Substitutions in a minibinder against an EthD domain protein

The target is an EthD domain-containing protein from Candidatus Lambdaproteobacteria bacterium.

Target sequence: MIKLVFFTYKKPGLGDEEFHRHWRTQHAAVIRKHAQALGIVKYHQTHAIVGDPLNQPSEHFPERYDGIAEIWFKDREHLGLWFDNSTPASKAAGKEIRADERKFVDRTRAGWIVADVLPIID

Starting minibinder: SLADFSDEELLGVLRELRRRFRAGASKESLFRYLGSAGGRTAEELSEGLKAYARALLVQTEDDDDATADAFFAFHFDSFRRVAAQ

The two are predicted to dock like this:
Amino acid sequence: MIKLVFFTYKKPGLGDEEFHRHWRTQHAAVIRKHAQALGIVKYHQTHAIVGDPLNQPSEHFPERYDGIAEIWFKDREHLGLWFDNSTPASKAAGKEIRADERKFVDRTRAGWIVADVLPIID
Amino acid sequence: SLADFSDEELLGVLRELRRRFRAGASKESLFRYLGSAGGRTAEELSEGLKAYARALLVQTEDDDDATADAFFAFHFDSFRRVAAQ
């Protein structure tokens, strides 16, 4: 398994409640629909708690993410499909996922890491 | 070399790649253009650079031009680093 971590900002002008609701409902459904075609074996949404004082920006972290998507793929080949959409099924998946992202995500700012996960405390 | 391009020069290359990609240009044709833009053949491009360029095109295929430009700009430094390898 290999993990992709996506750092997400809400679409400019969108309210916090609408961003989090759309992500946990409509977008979650799109991910579930295409999980098998993309080889996604686990998917978590990490939602920033709105108004939490510990989430305030600082000089060393001036932009607070609104959320983090955590996506586990079967293997690196399937991670590759997420980015390059090189099969018909992954192309259909990618187009629908990105079309839904355009409704609630700031797509001008995209950050990610490709990661291994070491469970230290379960 | 693409690794030495300014932000404006890189944006121009990526915009033209995107225009050709959206018009249906083959992968081979796209890499010939990318190579020639940096003074190289398609064969001289690393597999990493080819994969990165293709990912940027796929990810922005259906975005408006302003969104695609901003997405590319977010990746300029990484793109240069891959091109230098």

All structures and binding effects here are computed, not measured by experiment.

1. The starting design is the first running best, and its F71, in helix 4, rests against target A110. Is F71->W likely to harm binding? Result: No, it is likely about neutral, and F71 stays. Tryptophan also reaches target R107 and W112 and hydrogen-bonds to the R107 backbone, but these additions bring no clear benefit.

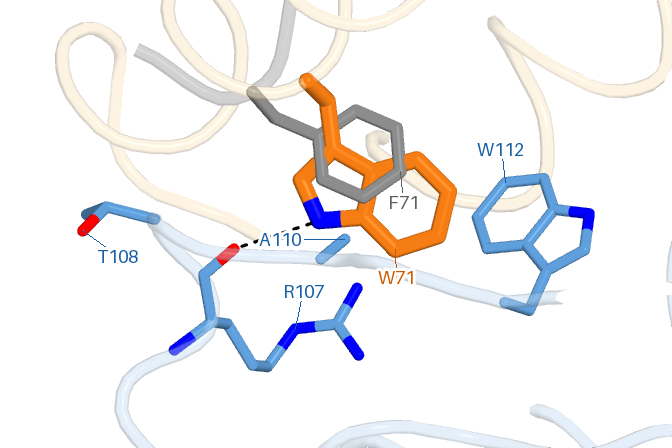
F71->W near target R107, A110 and W112, with the old side chain gray, the new one orange and target residues blue. Dashes in these pictures mark polar contacts in a single prediction; the description keeps to bonds found in a majority of the models.

2. Binder H75, in helix 4, lies against target W112. Does H75->M compromise binding relative to the running best? Result: Yes, severely in the prediction, so H75 stays. Methionine still touches W112, but binder R54 loses its hydrogen bond to target D84. A flexible chain may be a poor replacement for histidine's compact ring.

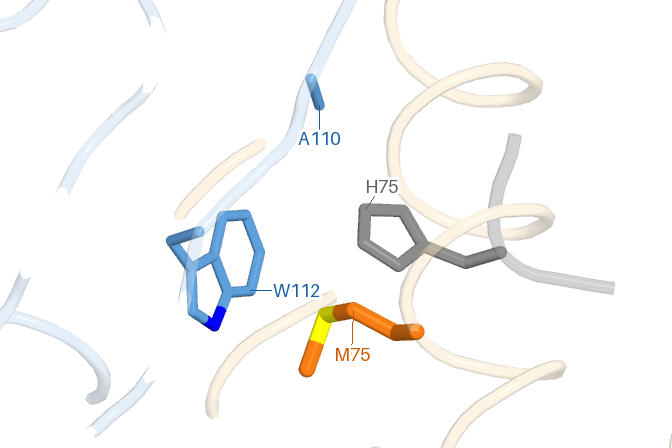
H75->M beside target A110 and W112.

3. Binder A70, in helix 4, sits against target T108. Does A70->D loosen the binder's hold? Result: Yes, the predicted hold is greatly reduced, and A70 stays. The variant cannot be placed reliably on the target. This close contact probably suits a methyl group better than a larger, charged group that needs water.

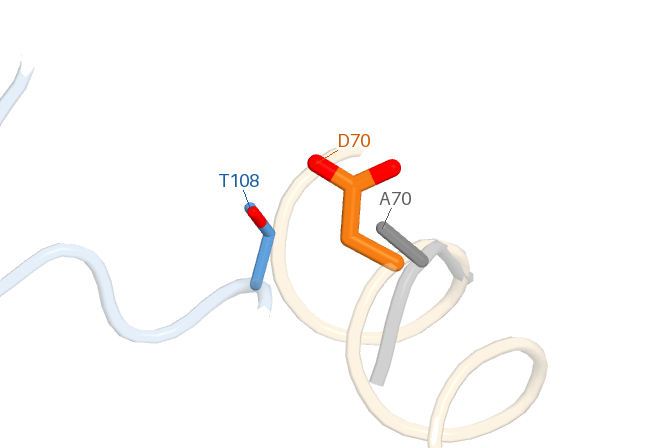
A70->D beside target T108, with the variant laid onto the earlier design's pose.

4. Binder D63, in the loop between helices 3 and 4, forms salt bridges with target R102 and R107. How does D63->Y affect the favourability of binding? Result: It is predicted to fall sharply, and the substitution is dropped. No dependable binding arrangement emerges, plausibly because tyrosine offers the arginines no negative charge.

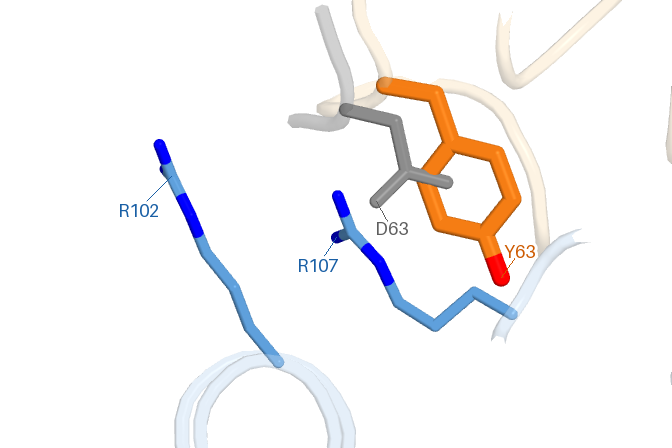
D63->Y near target R102 and R107.

5. In binder helix 3, V58 touches target D84 and N85, while E61 forms a salt bridge with target K95. Are V58->E and E61->D together likely to be harmful? Result: Yes, likely very harmful, and both are dropped. The binder's position becomes uncertain. E58 might repel target D84, or the shorter D61 might miss K95; their effects cannot be separated.

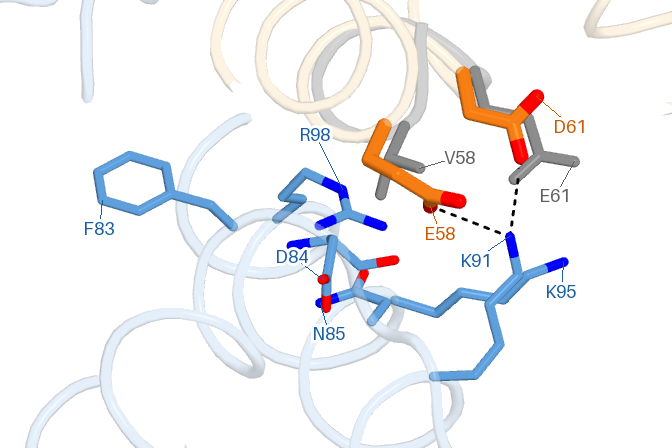
V58->E and E61->D near target F83, D84, N85, K95 and R98.

6. Binder D63 pairs with target R102 and R107 from its loop. Does D63->E compromise binding? Result: No, it is a predicted improvement and becomes the running best. Glutamate keeps the salt bridges and also lies against both arginines. Binder T67 gains contact with target T108, though binder Q59 loses its hydrogen bond to target W82. The extra methylene probably gives the same charge a better reach and fit.

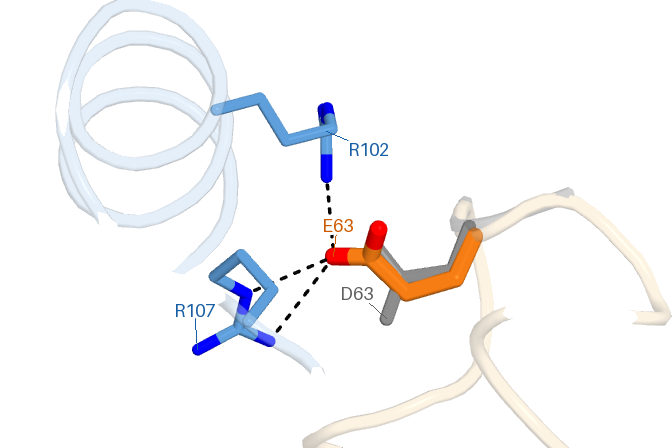
D63->E with target R102 and R107.

7. Binder R54, in helix 3, touches target D84 and hydrogen-bonds to its backbone; binder D62, in the loop, forms a salt bridge with target K95. Do R54->H and D62->I weaken the hold? Result: Yes, the modelled hold is far weaker, and neither is kept. There is no trustworthy bound structure. Removing the charge facing K95 is a plausible cause, but histidine may contribute.

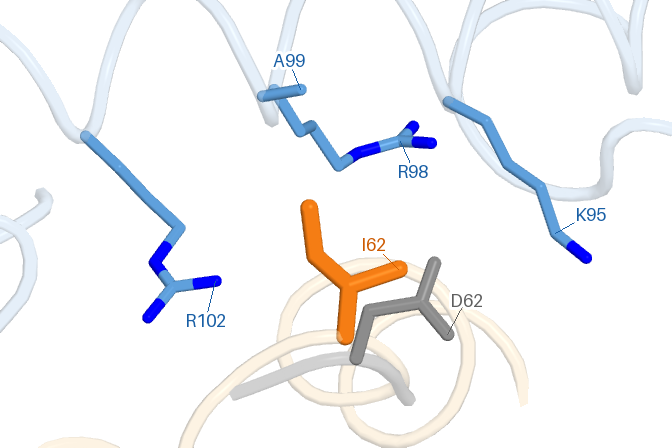
D62->I near target K95, R98 and R102.

8. Binder F74, in helix 4, rests on target R109 and A110. How does F74->Y affect the favourability of binding? Result: It is predicted to be essentially unchanged, and F74 stays. Tyrosine touches the same residues, suggesting that the ring does the work and the hydroxyl is merely tolerated.

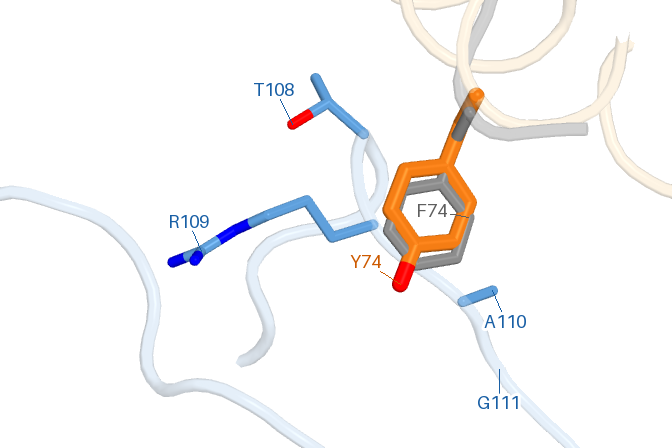
F74->Y beside target R109, A110 and G111.

9. Binder E61 and D62 both form salt bridges with target K95. Are E61->K and D62->R likely to harm binding? Result: Yes, likely severely, so both acids stay. The prediction does not settle on a bound position. Together, the substitutions put positive charges opposite a lysine, probably turning attraction into repulsion.

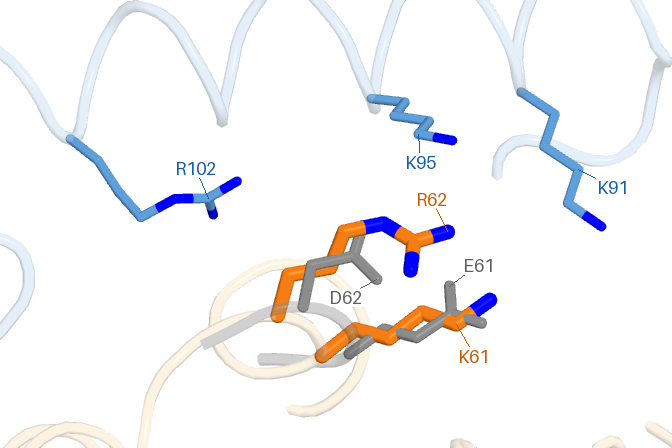
E61->K and D62->R near target K91, K95 and R102.

10. Binder A55, in helix 3, sits against target F83. Does A55->R compromise binding? Result: Yes, the predicted loss is large, and A55 stays. Arginine keeps the F83 contact and reaches target W112, so the contacts alone do not explain the loss. A long, charged chain may be costly to fit among these aromatic rings.

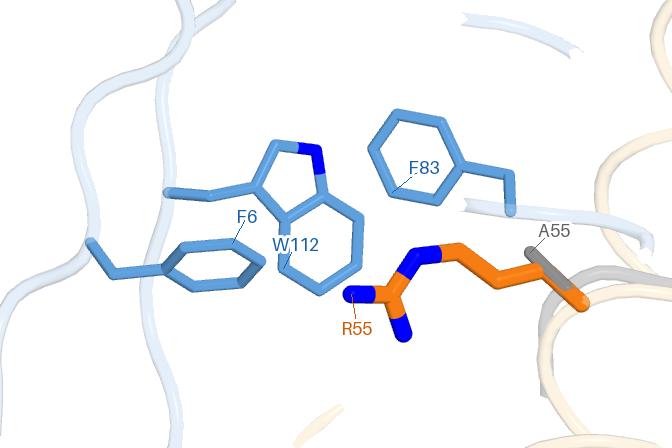
A55->R near target F6, F83 and W112.

11. Binder E63 lies against target R102 and R107 and forms salt bridges with them. Does E63->K loosen the hold? Result: Yes, the computed hold is much weaker, and E63 stays. The binder cannot be positioned with any certainty. Lysine presumably repels the arginines, which fits the preference for an acid seen in rounds 4 and 6.

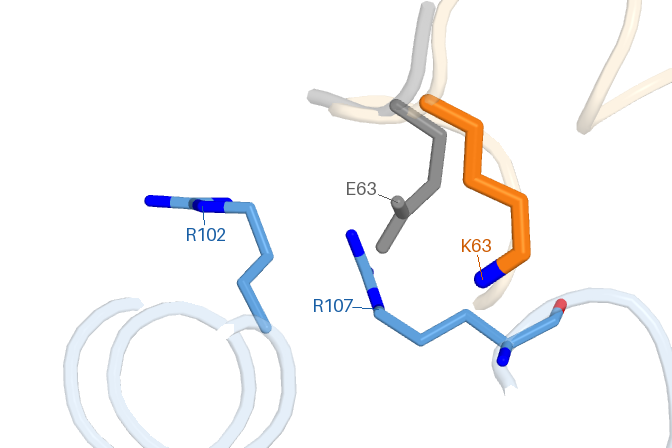
E63->K near target R102 and R107.

12. Binder R54 touches target D84 and hydrogen-bonds to its backbone, while binder F71 rests on target A110. How do R54->E and F71->I affect the favourability of binding? Result: It is predicted to stay about level, and neither is adopted. E54 still touches D84, despite their like charges, and I71 only grazes target R107 and T108. Both positions seem tolerant, although opposing effects could be cancelling.

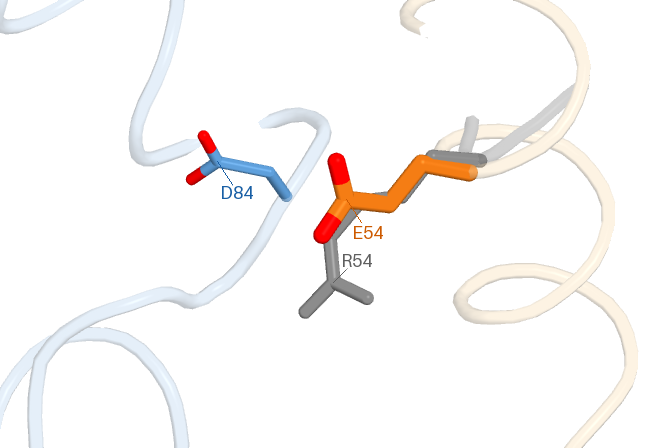
R54->E beside target D84.

13. In the running best, binder H75 touches target W112 and also hydrogen-bonds to the backbone of target A110. Is H75->V likely to be harmful? Result: Yes, likely very harmful, and H75 stays. Valine loses the hydrogen bond and hardly reaches W112, probably because it is both nonpolar and too short.

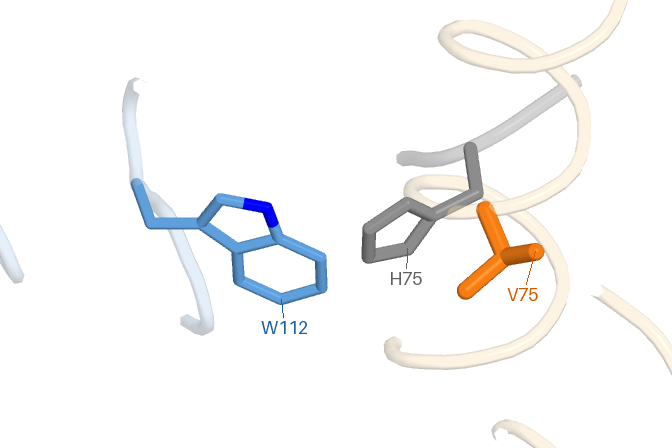
H75->V near target W112, with the old binder laid onto the new pose.

14. In the binder's loop, D62 pairs with target K95, and E63 with target R102 and R107. Do D62->W and E63->D compromise binding? Result: Yes, heavily in the prediction, and both are dropped. No reliable complex emerges. The starting design accommodated D63, so suspicion falls mainly on the bulky, uncharged W62, though it is not tested alone.

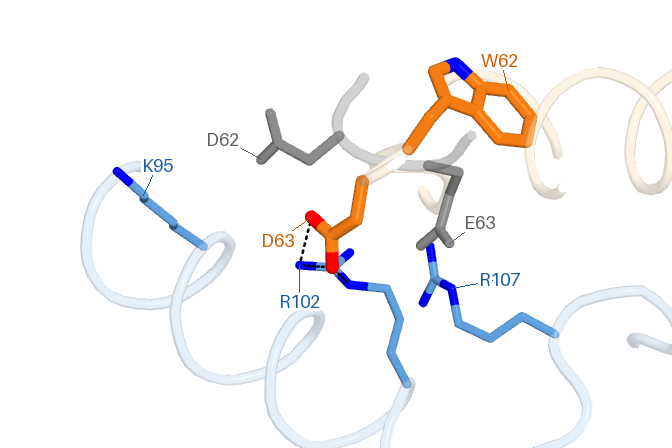
D62->W and E63->D near target K95, R102 and R107.

15. Binder F74 lays its ring against target R109 and A110. Does F74->R weaken the hold? Result: Yes, the predicted hold is reduced, and F74 stays. Arginine touches R109 and hydrogen-bonds to the A110 backbone, while binder H75 loses its own bond there. Since tyrosine is tolerated, this spot seems to prefer an aromatic ring to a positive charge.

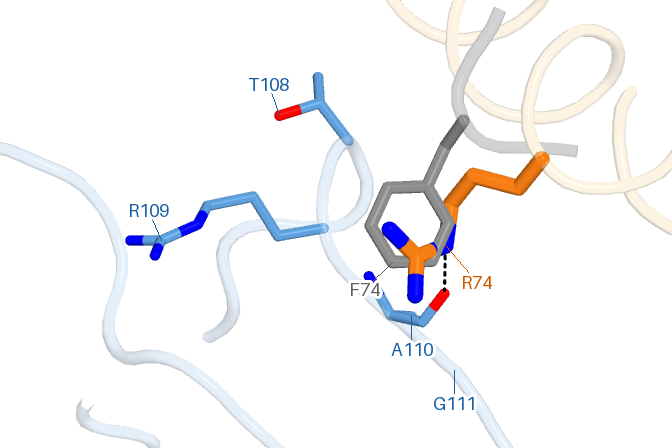
F74->R beside target R109, A110 and G111.

16. Binder H75 contacts target W112 and the backbone of target A110. How does H75->W affect the favourability of binding? Result: It is predicted to go down, and H75 stays. Tryptophan touches W112 but loses the hydrogen bond to A110. Binder Q59 gains hydrogen bonds to the backbone of target W82 and F83, apparently too little to compensate.

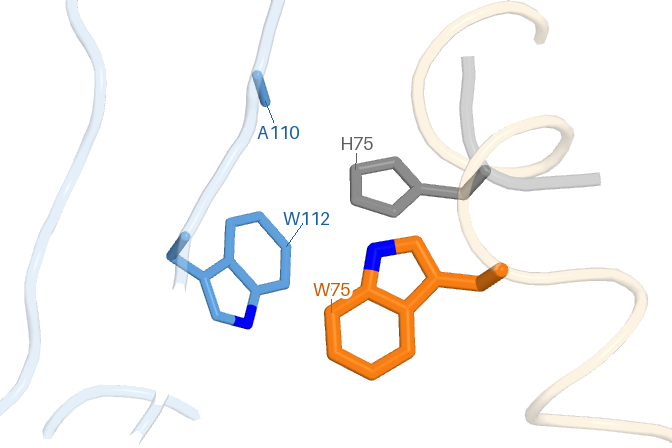
H75->W beside target A110 and W112.

17. Binder R54 touches target D84 and hydrogen-bonds to its backbone; binder D65, in helix 4, has no lasting target contact. Are R54->I and D65->E likely to be harmful? Result: No, they are likely beneficial, and both enter the running best. I54 rests against D84 without the hydrogen bond, and E65 still makes no consistent contact. The contacts do not explain the gain, and neither substitution can be credited alone.

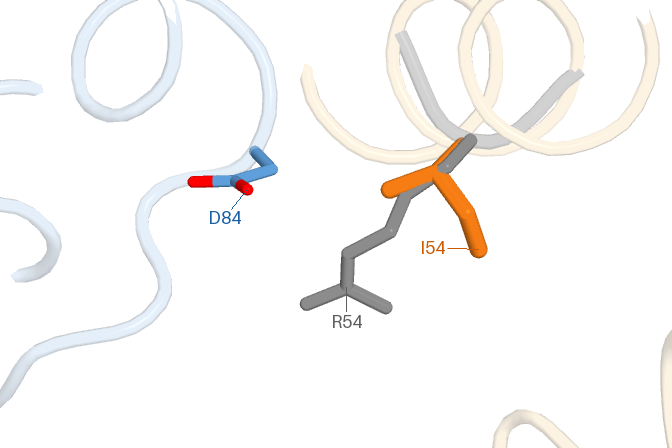
R54->I beside target D84.

18. Binder E65 has no consistent target contact, while binder H75 meets target W112 and the A110 backbone. Do E65->P and H75->R compromise binding? Result: Yes, predicted binding worsens, and neither is kept. R75 preserves histidine's contacts, but binder T67 loses touch with target R107, and binder F71 shifts from target A110 to W112. Proline may disturb helix 4, or arginine may fit less well.

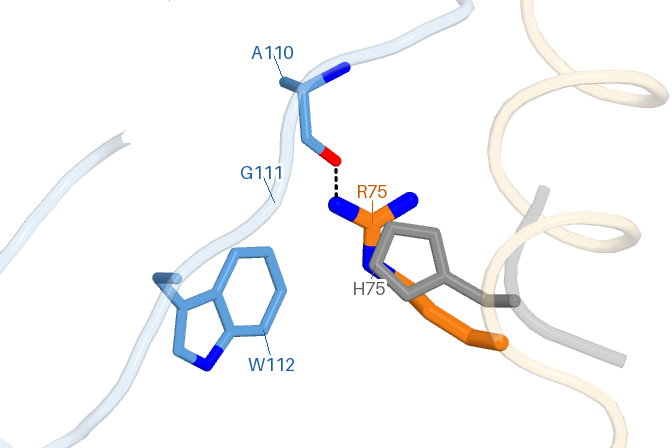
H75->R near target A110, G111 and W112.

The overall best comes from round 17 and carries R54->I, D63->E and D65->E. It is predicted to bind better than the starting design, with a confidently modelled interface.

Final minibinder: SLADFSDEELLGVLRELRRRFRAGASKESLFRYLGSAGGRTAEELSEGLKAYAIALLVQTEDEDEATADAFFAFHFDSFRRVAAQ

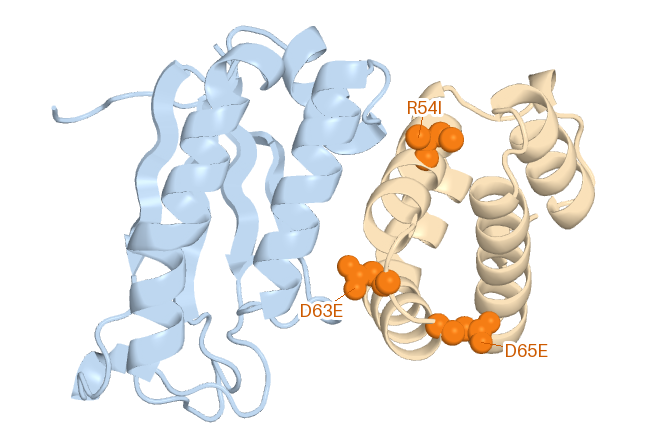
The whole final complex, with the target pale blue, the binder pale orange and side chains that differ from the start as orange spheres.

The predictions favor an acidic stretch on the binder facing the target's basic residues: E61 and D62 toward target K95, and position 63 toward target R102 and R107, where glutamate beats aspartate. Positive or bulky uncharged replacements in this stretch are best avoided, although positions 61 and 62 were changed only in paired substitutions.

Around that stretch, the predictions favor keeping compact nonpolar side chains: binder A55 against target F83, V58 against target F83, D84 and N85, and A70 against target T108. Every variant that put a charge at one of these positions fared far worse. Binder Y52, Q59 and T67 also contact the target but were never varied.

Along target R109 to W112, the predictions favor phenylalanine or tyrosine at binder position 74 and histidine at 75, which combines contact with W112 and a hydrogen bond to the A110 backbone. Binder positions 54 and 71 appear more forgiving. Extra contacts alone are a poor guide, and matching charge and size matters more in these predictions.